User: A tryptophan sits beside a loop in this site on DNA polymerase III subunit chi, from a Gammaproteobacteria bacterium. What makes a minibinder better here?

Target: MSNPQVVFYEIPDKDPTMLVRAICKLICEYYRANTNVHVLTANESELTFLDETLWSYPRNSFIPHLRASATQEKCRVTLDCTPTFEGSGSVLINHTNDIPICVEQFDIVCEFVLQQQEMKQQARSKFASYRKKYGNPSFVNISDWENRPILDL

Starting binder: MSEEEEEEIKEELREEIEELEVKLGRYIERETERIAEEVSEDEELSEEEKKKELNKRYSELQDLMQGFENAQEIVDSGMIEYMKRVIKLLKKRL

Predicted complex (target, then binder):
């Protein structure tokens, strides 16, 4: 497998709720571009919060999605808190504290970072680990993400 | 759930989707006209700002229409619980 392209998106906000909204907006942008998206969260509580947020944000989006533990229908957007994935994927959005074992199964890996010192420190550690294994990641500060497409910034 | 039970549920959803498609179409037509009028009459906006505001609001209506565009295919694929929730949410808006 070729190495994934890794990108870090830094959000100009300290509120975890805004980070999850930015994730949902990126899901919508990839979905509208006909690109499959898999999202990992750290636990069931975060998975539930992401799922419920995606139902209401972005406004009017109605993005079809399933939890990967559900019995399967083919769906371009899947959410999970277990770091396994069958086969090859297009985009992984990692909302966990780790680099999941499945990253090599994806073409693109997206990391999100709040404007908090602790999260910035964790992001630097992940960045170094990704760089060592897969080559230089990108780092993008998405200051206007609510008003402009994340993929354009 | 048996195949017969699932197919009955799918047929109920298909019928409900057809009814909602009509209501959604009427809603989109009314909102398109309302938005055009509201923005045209807003004396606080320049002509450039009016164009930008129209594009934003029409894009939001297009997203709503696109969200329902594949509803029959989604039901046919077996995403029954997803469609039940979409229908419930749309009924509140329409």
């Amino acid at each position: 497998m070729s190495n994934p392209q890794v990108v870090f998106y830094e959000i100009p906000d300290k509120d975890p709720t805004m980070l999850v909204r930015a994730i949902c907006k990126l899901i919508c942008e990839y979905y509208r571009a006909n690109t499959n998206v898999h999202v990992l969260t750290a636990n069931e509580s975060e998975l539930t919060f992401l799922d419920e947020t995606l139902w209401s944000y972005p406004r009017n989006s109605f993005i079809p999605h399933l939890r990967a533990s559900a019995t399967q229908e083919k769906c371009r957007v899947t959410l999970d808190c277990t770091p396994t994935f069958e086969g090859s994927g297009s985009v992984l959005i990692n909302h966990t504290n780790d680099i999941p074992i499945c990253v090599e199964q994806f073409d693109i890996v997206c990391e999100f970072v709040l404007q908090q010192q602790e999260m910035k420190q964790q992001a630097r550690s992940k960045f170094a680990s990704y760089r060592k294994k897969y080559g230089n990641p990108s780092f993008v500060n998405i200051s206007d993400w609510e008003n402009r497409p994340i993929l354009d910034l | 759930m048996s195949e017969e039970e699932e197919e009955e549920i799918k047929e109920e959803l298909r019928e409900e989707i057809e009814e909602l498609e009509v209501k959604l179409g009427r809603y989109i037509e009314r909102e398109t006209e309302r938005i055009a009028e509201e923005v045209s009459e807003d004396e606080e906006l320049s002509e450039e700002e009016k164009k930008k505001e129209l594009n934003k609001r029409y894009s939001e209506l297009q997203d709503l229409m696109q969200g329902f565009e594949n509803a029959q295919e989604i039901v046919d694929s077996g995403m029954i619980e997803y469609m039940k929730r979409v229908i419930k949410l749309l009924k509140k808006r329409l």

Reply: Every structure and binding effect I describe is computed, not measured. Each variant is compared with the parent sequence, meaning the best design so far.

User: The binder's Ile74 touches target Pro64, while its Arg85 forms a salt bridge with target Glu52 and rests on Trp55. After Ile74Met and Arg85Ala, does binding go down?

Reply: Yes, predicted binding drops sharply, and no reliable arrangement of the complex emerges. Losing the salt bridge may contribute, but the mutations' effects cannot be separated.

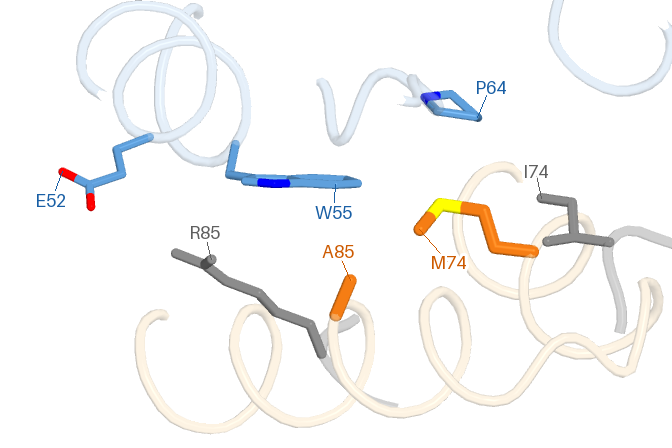
Ile74Met and Arg85Ala near target Glu52, Trp55 and Pro64, with old side chains gray, new ones orange and target residues blue. Throughout, dashed lines are the polar contacts of just the one model drawn; the discussion ignores those that don't recur across predictions.

User: Binder Glu60 has a backbone hydrogen bond with target Asn60, and binder Leu64 touches target Asn60 and Phe62. How do Glu60Arg and Leu64Val affect the thermodynamic favourability of binding?

Reply: It is predicted to fall steeply, leaving the binder's placement uncertain. Arginine may repel target Arg59, and valine may be too short.

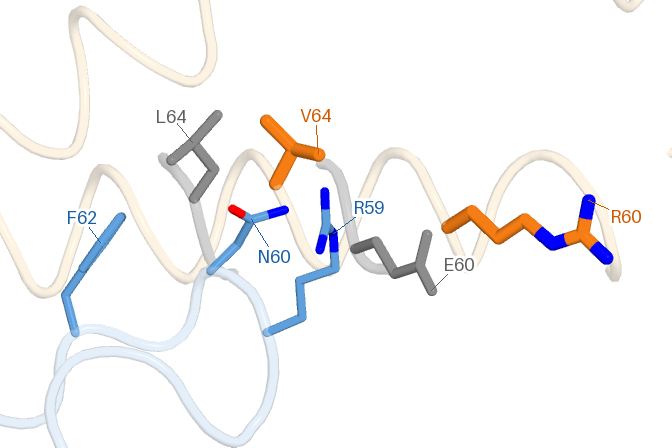
Glu60Arg and Leu64Val near target Arg59, Asn60 and Phe62.

User: Binder Asp63 touches target Asn60, and binder Val86 meets target Trp55 and Phe62. Is Asp63Leu with Val86Phe an upgrade or a downgrade?

Reply: A predicted upgrade, and the new parent sequence. Leu63 reaches target Asn60, Ser61 and Ile150, while Phe86 lies against target Phe62. Burying more nonpolar surface may help, though neither mutation earns the credit alone.

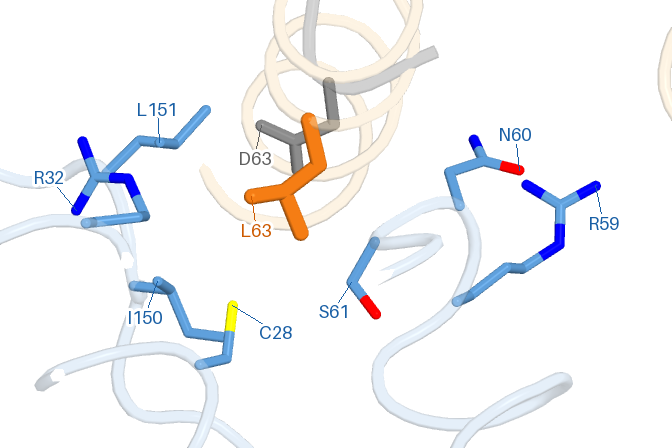
Asp63Leu among target residues including Asn60, Ser61 and Ile150.

User: Binder Glu60 now leans on target Arg59 besides bonding to Asn60. Does Glu60Ala lower binding?

Reply: Yes, computed binding declines. Alanine only grazes those residues and the hydrogen bond disappears, suggesting that glutamate helps hold this loop.

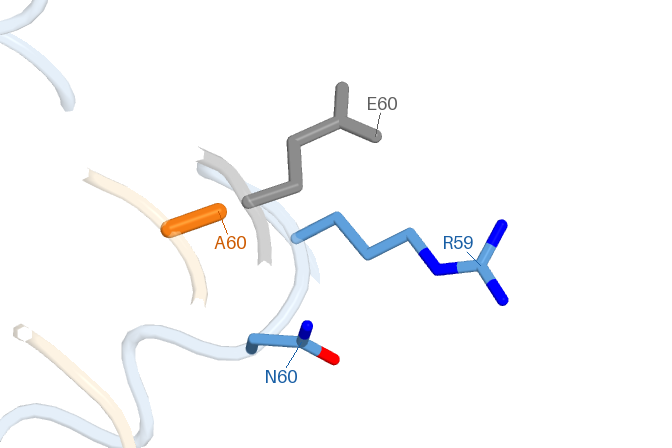
Glu60Ala beside target Arg59 and Asn60.

User: Binder Arg85 still pairs with target Glu52 and touches Trp55. How does Arg85Glu affect the favourability of binding?

Reply: It goes down in the prediction. Glu85 keeps the contact with target Trp55 but loses the salt bridge, so the positive charge probably matters.

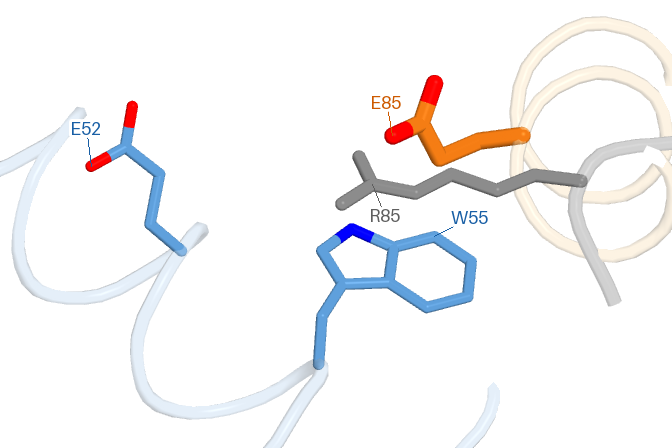
Arg85Glu beside target Glu52 and Trp55.

User: Binder Arg93 hydrogen-bonds to target Asn60 and sits near target Arg59. Is Arg93Met an upgrade or a downgrade?

Reply: An upgrade in modelled binding, so it joins the parent sequence. Met93 settles against target Phe62. Relieving repulsion between the arginines and adding nonpolar contact apparently outweigh the lost hydrogen bond.

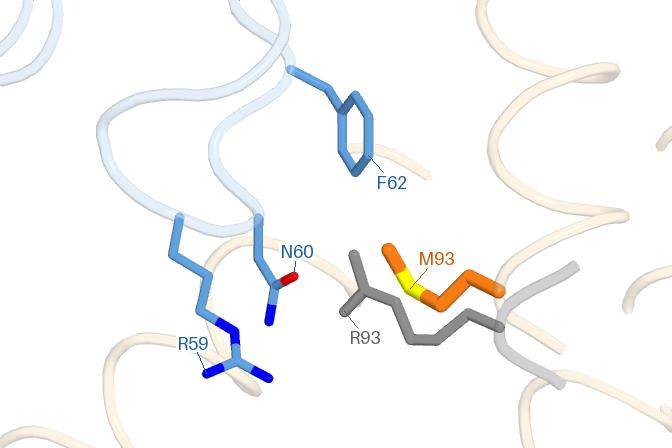
Arg93Met near target Arg59, Asn60 and Phe62.

User: Binder Leu64 contacts target Asn60 and Phe62, and binder Leu89 contacts target Trp55 and Phe62. Does binding fall after Leu64Asp and Leu89Trp?

Reply: Yes, predicted binding falls greatly, and the binder shifts. Asp64 hardly reaches target Asn60. Trp89 leaves target Trp55 for Asn60, Ser61 and Phe62, hydrogen-bonding to the Ser61 backbone, while binder Glu60 loses its hold on the loop. A charge near a nonpolar patch, extra bulk, or both could be responsible.

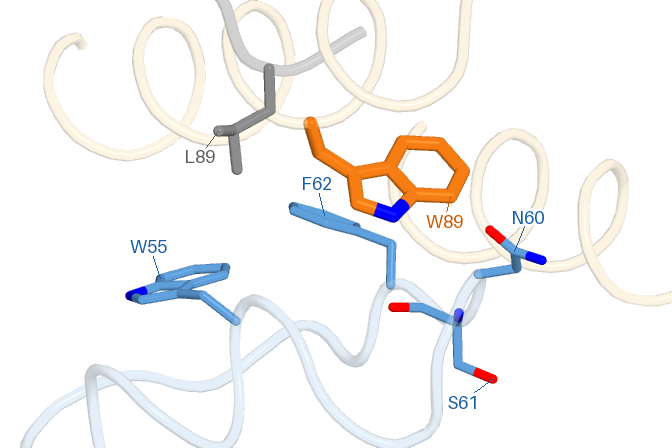
Leu89Trp with target Trp55, Asn60, Ser61 and Phe62.

User: Binder Phe86 touches target Phe62, which binder Leu89 meets along with target Trp55. What do Phe86Met and Leu89Tyr do to the favourability of binding?

Reply: It is computed to drop a long way. Both new residues touch target Trp55 and Phe62, so local contacts do not explain this. Elsewhere, binder Arg85 loses its salt bridge and binder Met79 leaves target His65, which may contribute.

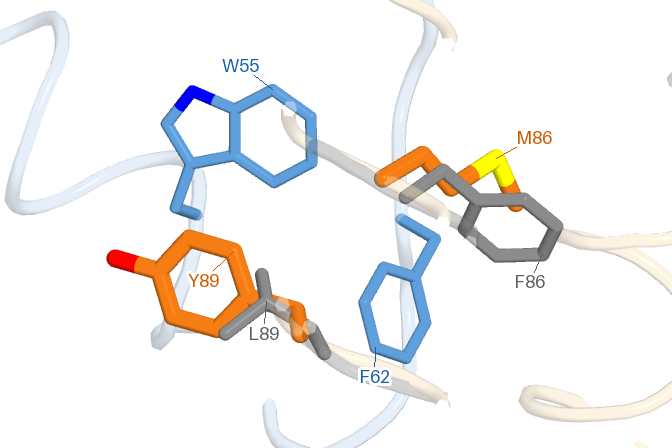
Phe86Met and Leu89Tyr beside target Trp55 and Phe62.

User: With binder Glu60 still engaging target Arg59 and Asn60, is Glu60Leu an upgrade or a downgrade?

Reply: A large predicted downgrade. Leucine only brushes target Arg59, the hydrogen bond is gone, and the binder moves. Nonpolar bulk seems a poor substitute for glutamate beside these polar residues.

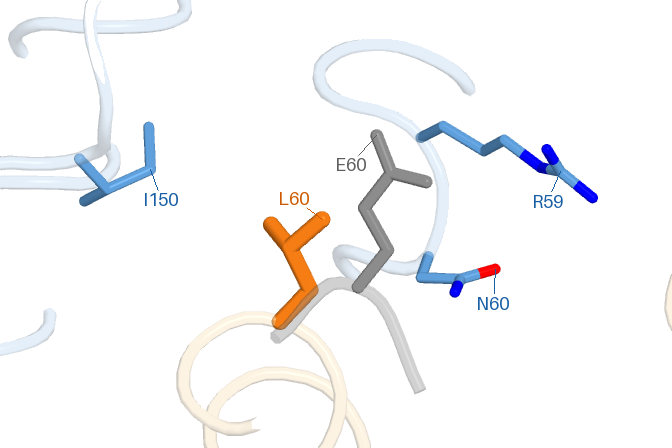
Glu60Leu near target Arg59, Asn60 and Ile150.

User: Binder Tyr82 lies against target Trp55, Ile63 and Pro64 and hydrogen-bonds to the Phe62 backbone. Does binding decrease with Tyr82Asp plus Glu60Arg, which replaces that same loop-contacting glutamate?

Reply: Yes, it is expected to decrease severely, and the binder has no dependable placement. Losing the aromatic ring and putting a positive charge near target Arg59 are both plausible causes.

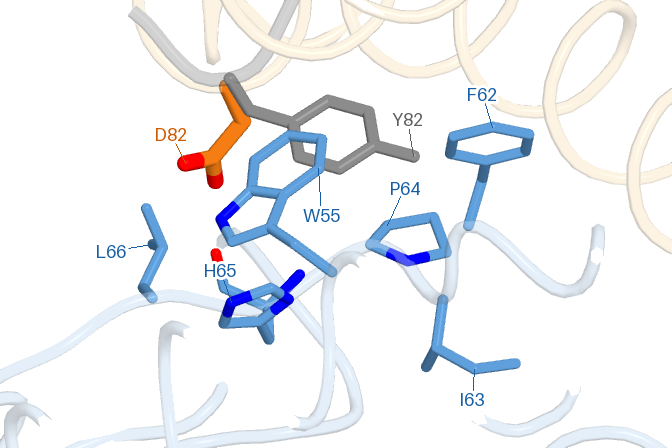
Tyr82Asp, overlaid on the parent sequence's pose, near target Trp55, Phe62, Ile63 and Pro64.

User: Given that tyrosine's packing and backbone hydrogen bond, how does Tyr82Phe affect the favourability of binding?

Reply: It is essentially unaffected in the prediction, so the parent sequence keeps tyrosine. Phe82 loses the hydrogen bond but retains target Trp55, Ile63 and Pro64, suggesting that the ring matters more than the hydroxyl.

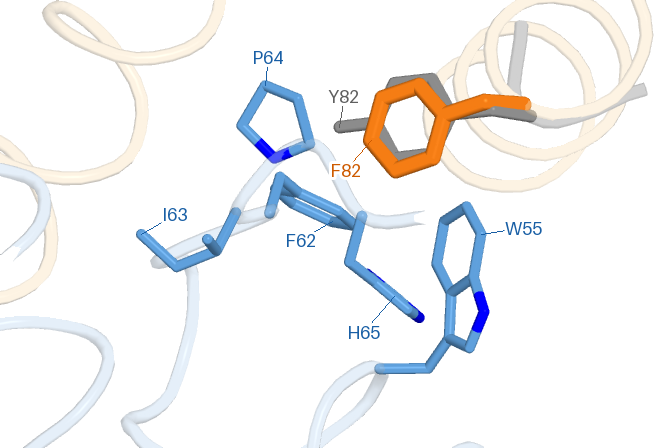
Tyr82Phe with target Trp55, Phe62, Ile63 and Pro64.

User: Binder Leu63 now touches target Arg32 and Ser61, and binder Tyr82 keeps those same contacts. Is Leu63Asn with Tyr82Trp an upgrade or a downgrade?

Reply: A computed upgrade, and both enter the parent sequence. Asn63 hydrogen-bonds to target Arg32 and the Arg59 backbone. Trp82 covers target Trp55 and Phe62 through His65, hydrogen-bonding to the Ile63 backbone. Binder Glu60 gains a salt bridge with target Arg59, and binder Asn70 meets target Tyr31 and bonds to the Phe62 backbone. The broader ring and richer polar network may both help, but their shares are unknown.

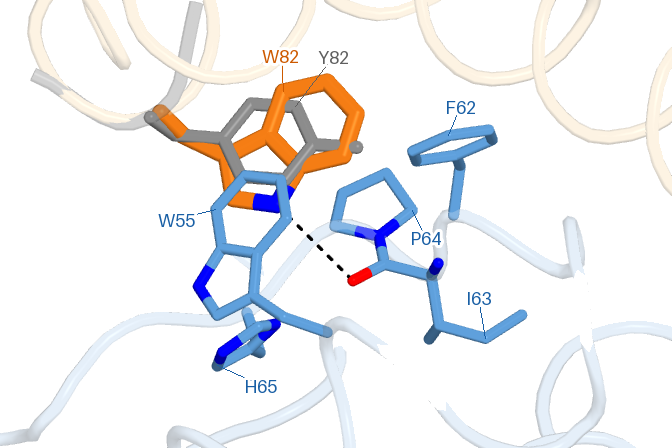
Tyr82Trp with target Trp55 and Phe62 through His65.

User: Binder Ile74 touches target Pro64, and binder Phe86 now touches target Trp55 and Phe62. Do Ile74Val and Phe86Glu reduce binding?

Reply: Yes, predicted binding is much weaker. Val74 still reaches target Pro64, while Glu86 retains only target Phe62. Burying a charge against aromatic rings is probably costly, although valine may share the blame.

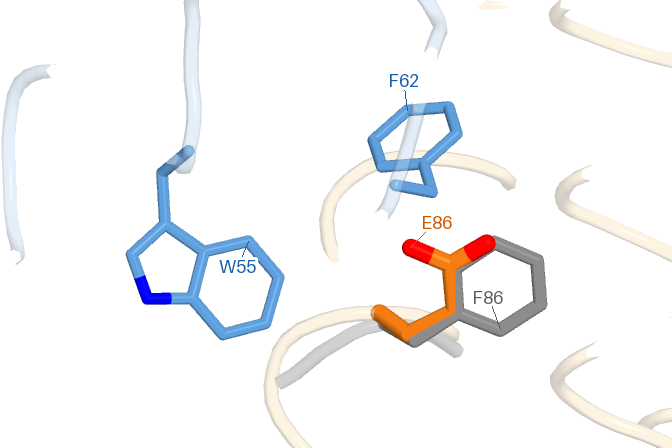
Phe86Glu beside target Trp55 and Phe62.

User: Binder Leu64 rests on target Asn60 and Phe62, and binder Leu89 on target Trp55 and Phe62. How does the favourability of binding respond to Leu64Phe and Leu89Met?

Reply: It goes down in the model. Both positions keep their partners, and Phe64 adds a hydrogen bond between its backbone and that of target Asn60. However, binder Glu60 loses its salt bridge and binder Asn70 its hydrogen bond, perhaps because the new shapes disturb the fit.

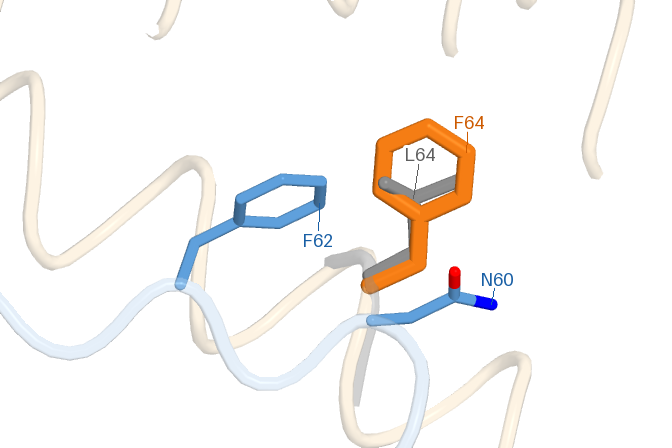
Leu64Phe beside target Asn60 and Phe62.

User: Binder Glu60 pairs with target Arg59 and bonds to Asn60, while binder Leu64 touches target Asn60 and Phe62. Is Glu60Met with Leu64Phe an upgrade or a downgrade?

Reply: A large downgrade in expected binding. Phe64 keeps leucine's partners, but Met60 scarcely meets target Asn60, and binder Asn63 loses its contacts with target Arg59 and Asn60. Removing glutamate plausibly unravels the polar network, though this variant does not isolate that effect.

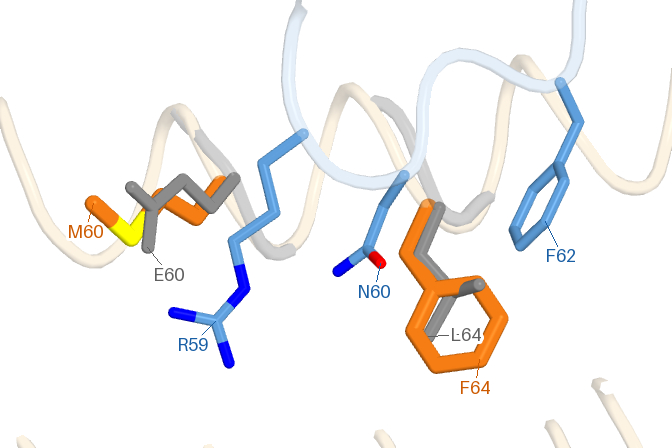
Glu60Met and Leu64Phe near target Arg59, Asn60 and Phe62.

User: Which design comes out best, and what does this target want?

Reply: The best carries Asp63Asn, Tyr82Trp, Val86Phe and Arg93Met relative to the start. Its predicted binding is far better, and its interface is modelled with confidence.

Final binder: MSEEEEEEIKEELREEIEELEVKLGRYIERETERIAEEVSEDEELSEEEKKKELNKRYSELQNLMQGFENAQEIVDSGMIEWMKRFIKLLKKML

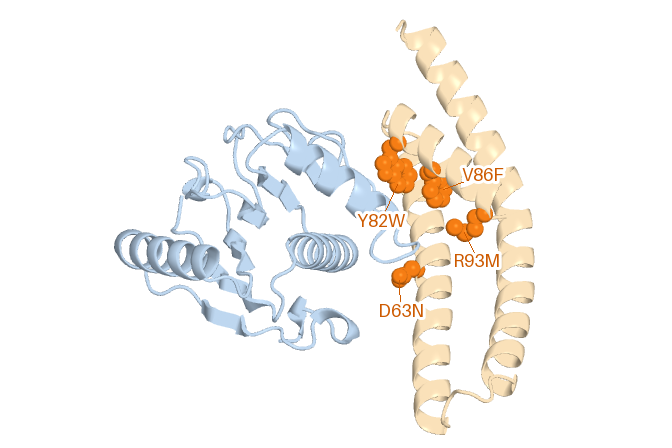
The final complex, with the target pale blue, the binder pale orange and side chains that differ from the start as orange spheres.

The predictions favour a nonpolar face over target Trp55, Phe62 and Pro64. On the binder, that means an aromatic ring at position 82, tryptophan in the best design, alongside Phe86, Met93, Leu64 and Leu89. Binder Ile74 and Met79 extend this face, though neither is tested alone.

Around it, they favour matched polar partners: binder Glu60 for target Arg59 and Asn60, binder Arg85 for target Glu52, and binder Asn63 and Asn70 for the target loop's backbone.

They argue against replacing binder Glu60, reversing the charge at 85, or placing positive charge near target Arg59. Acidic residues at binder positions 64, 82 and 86 and large aromatics at 89 also look unfavourable, although that evidence comes only from paired mutations.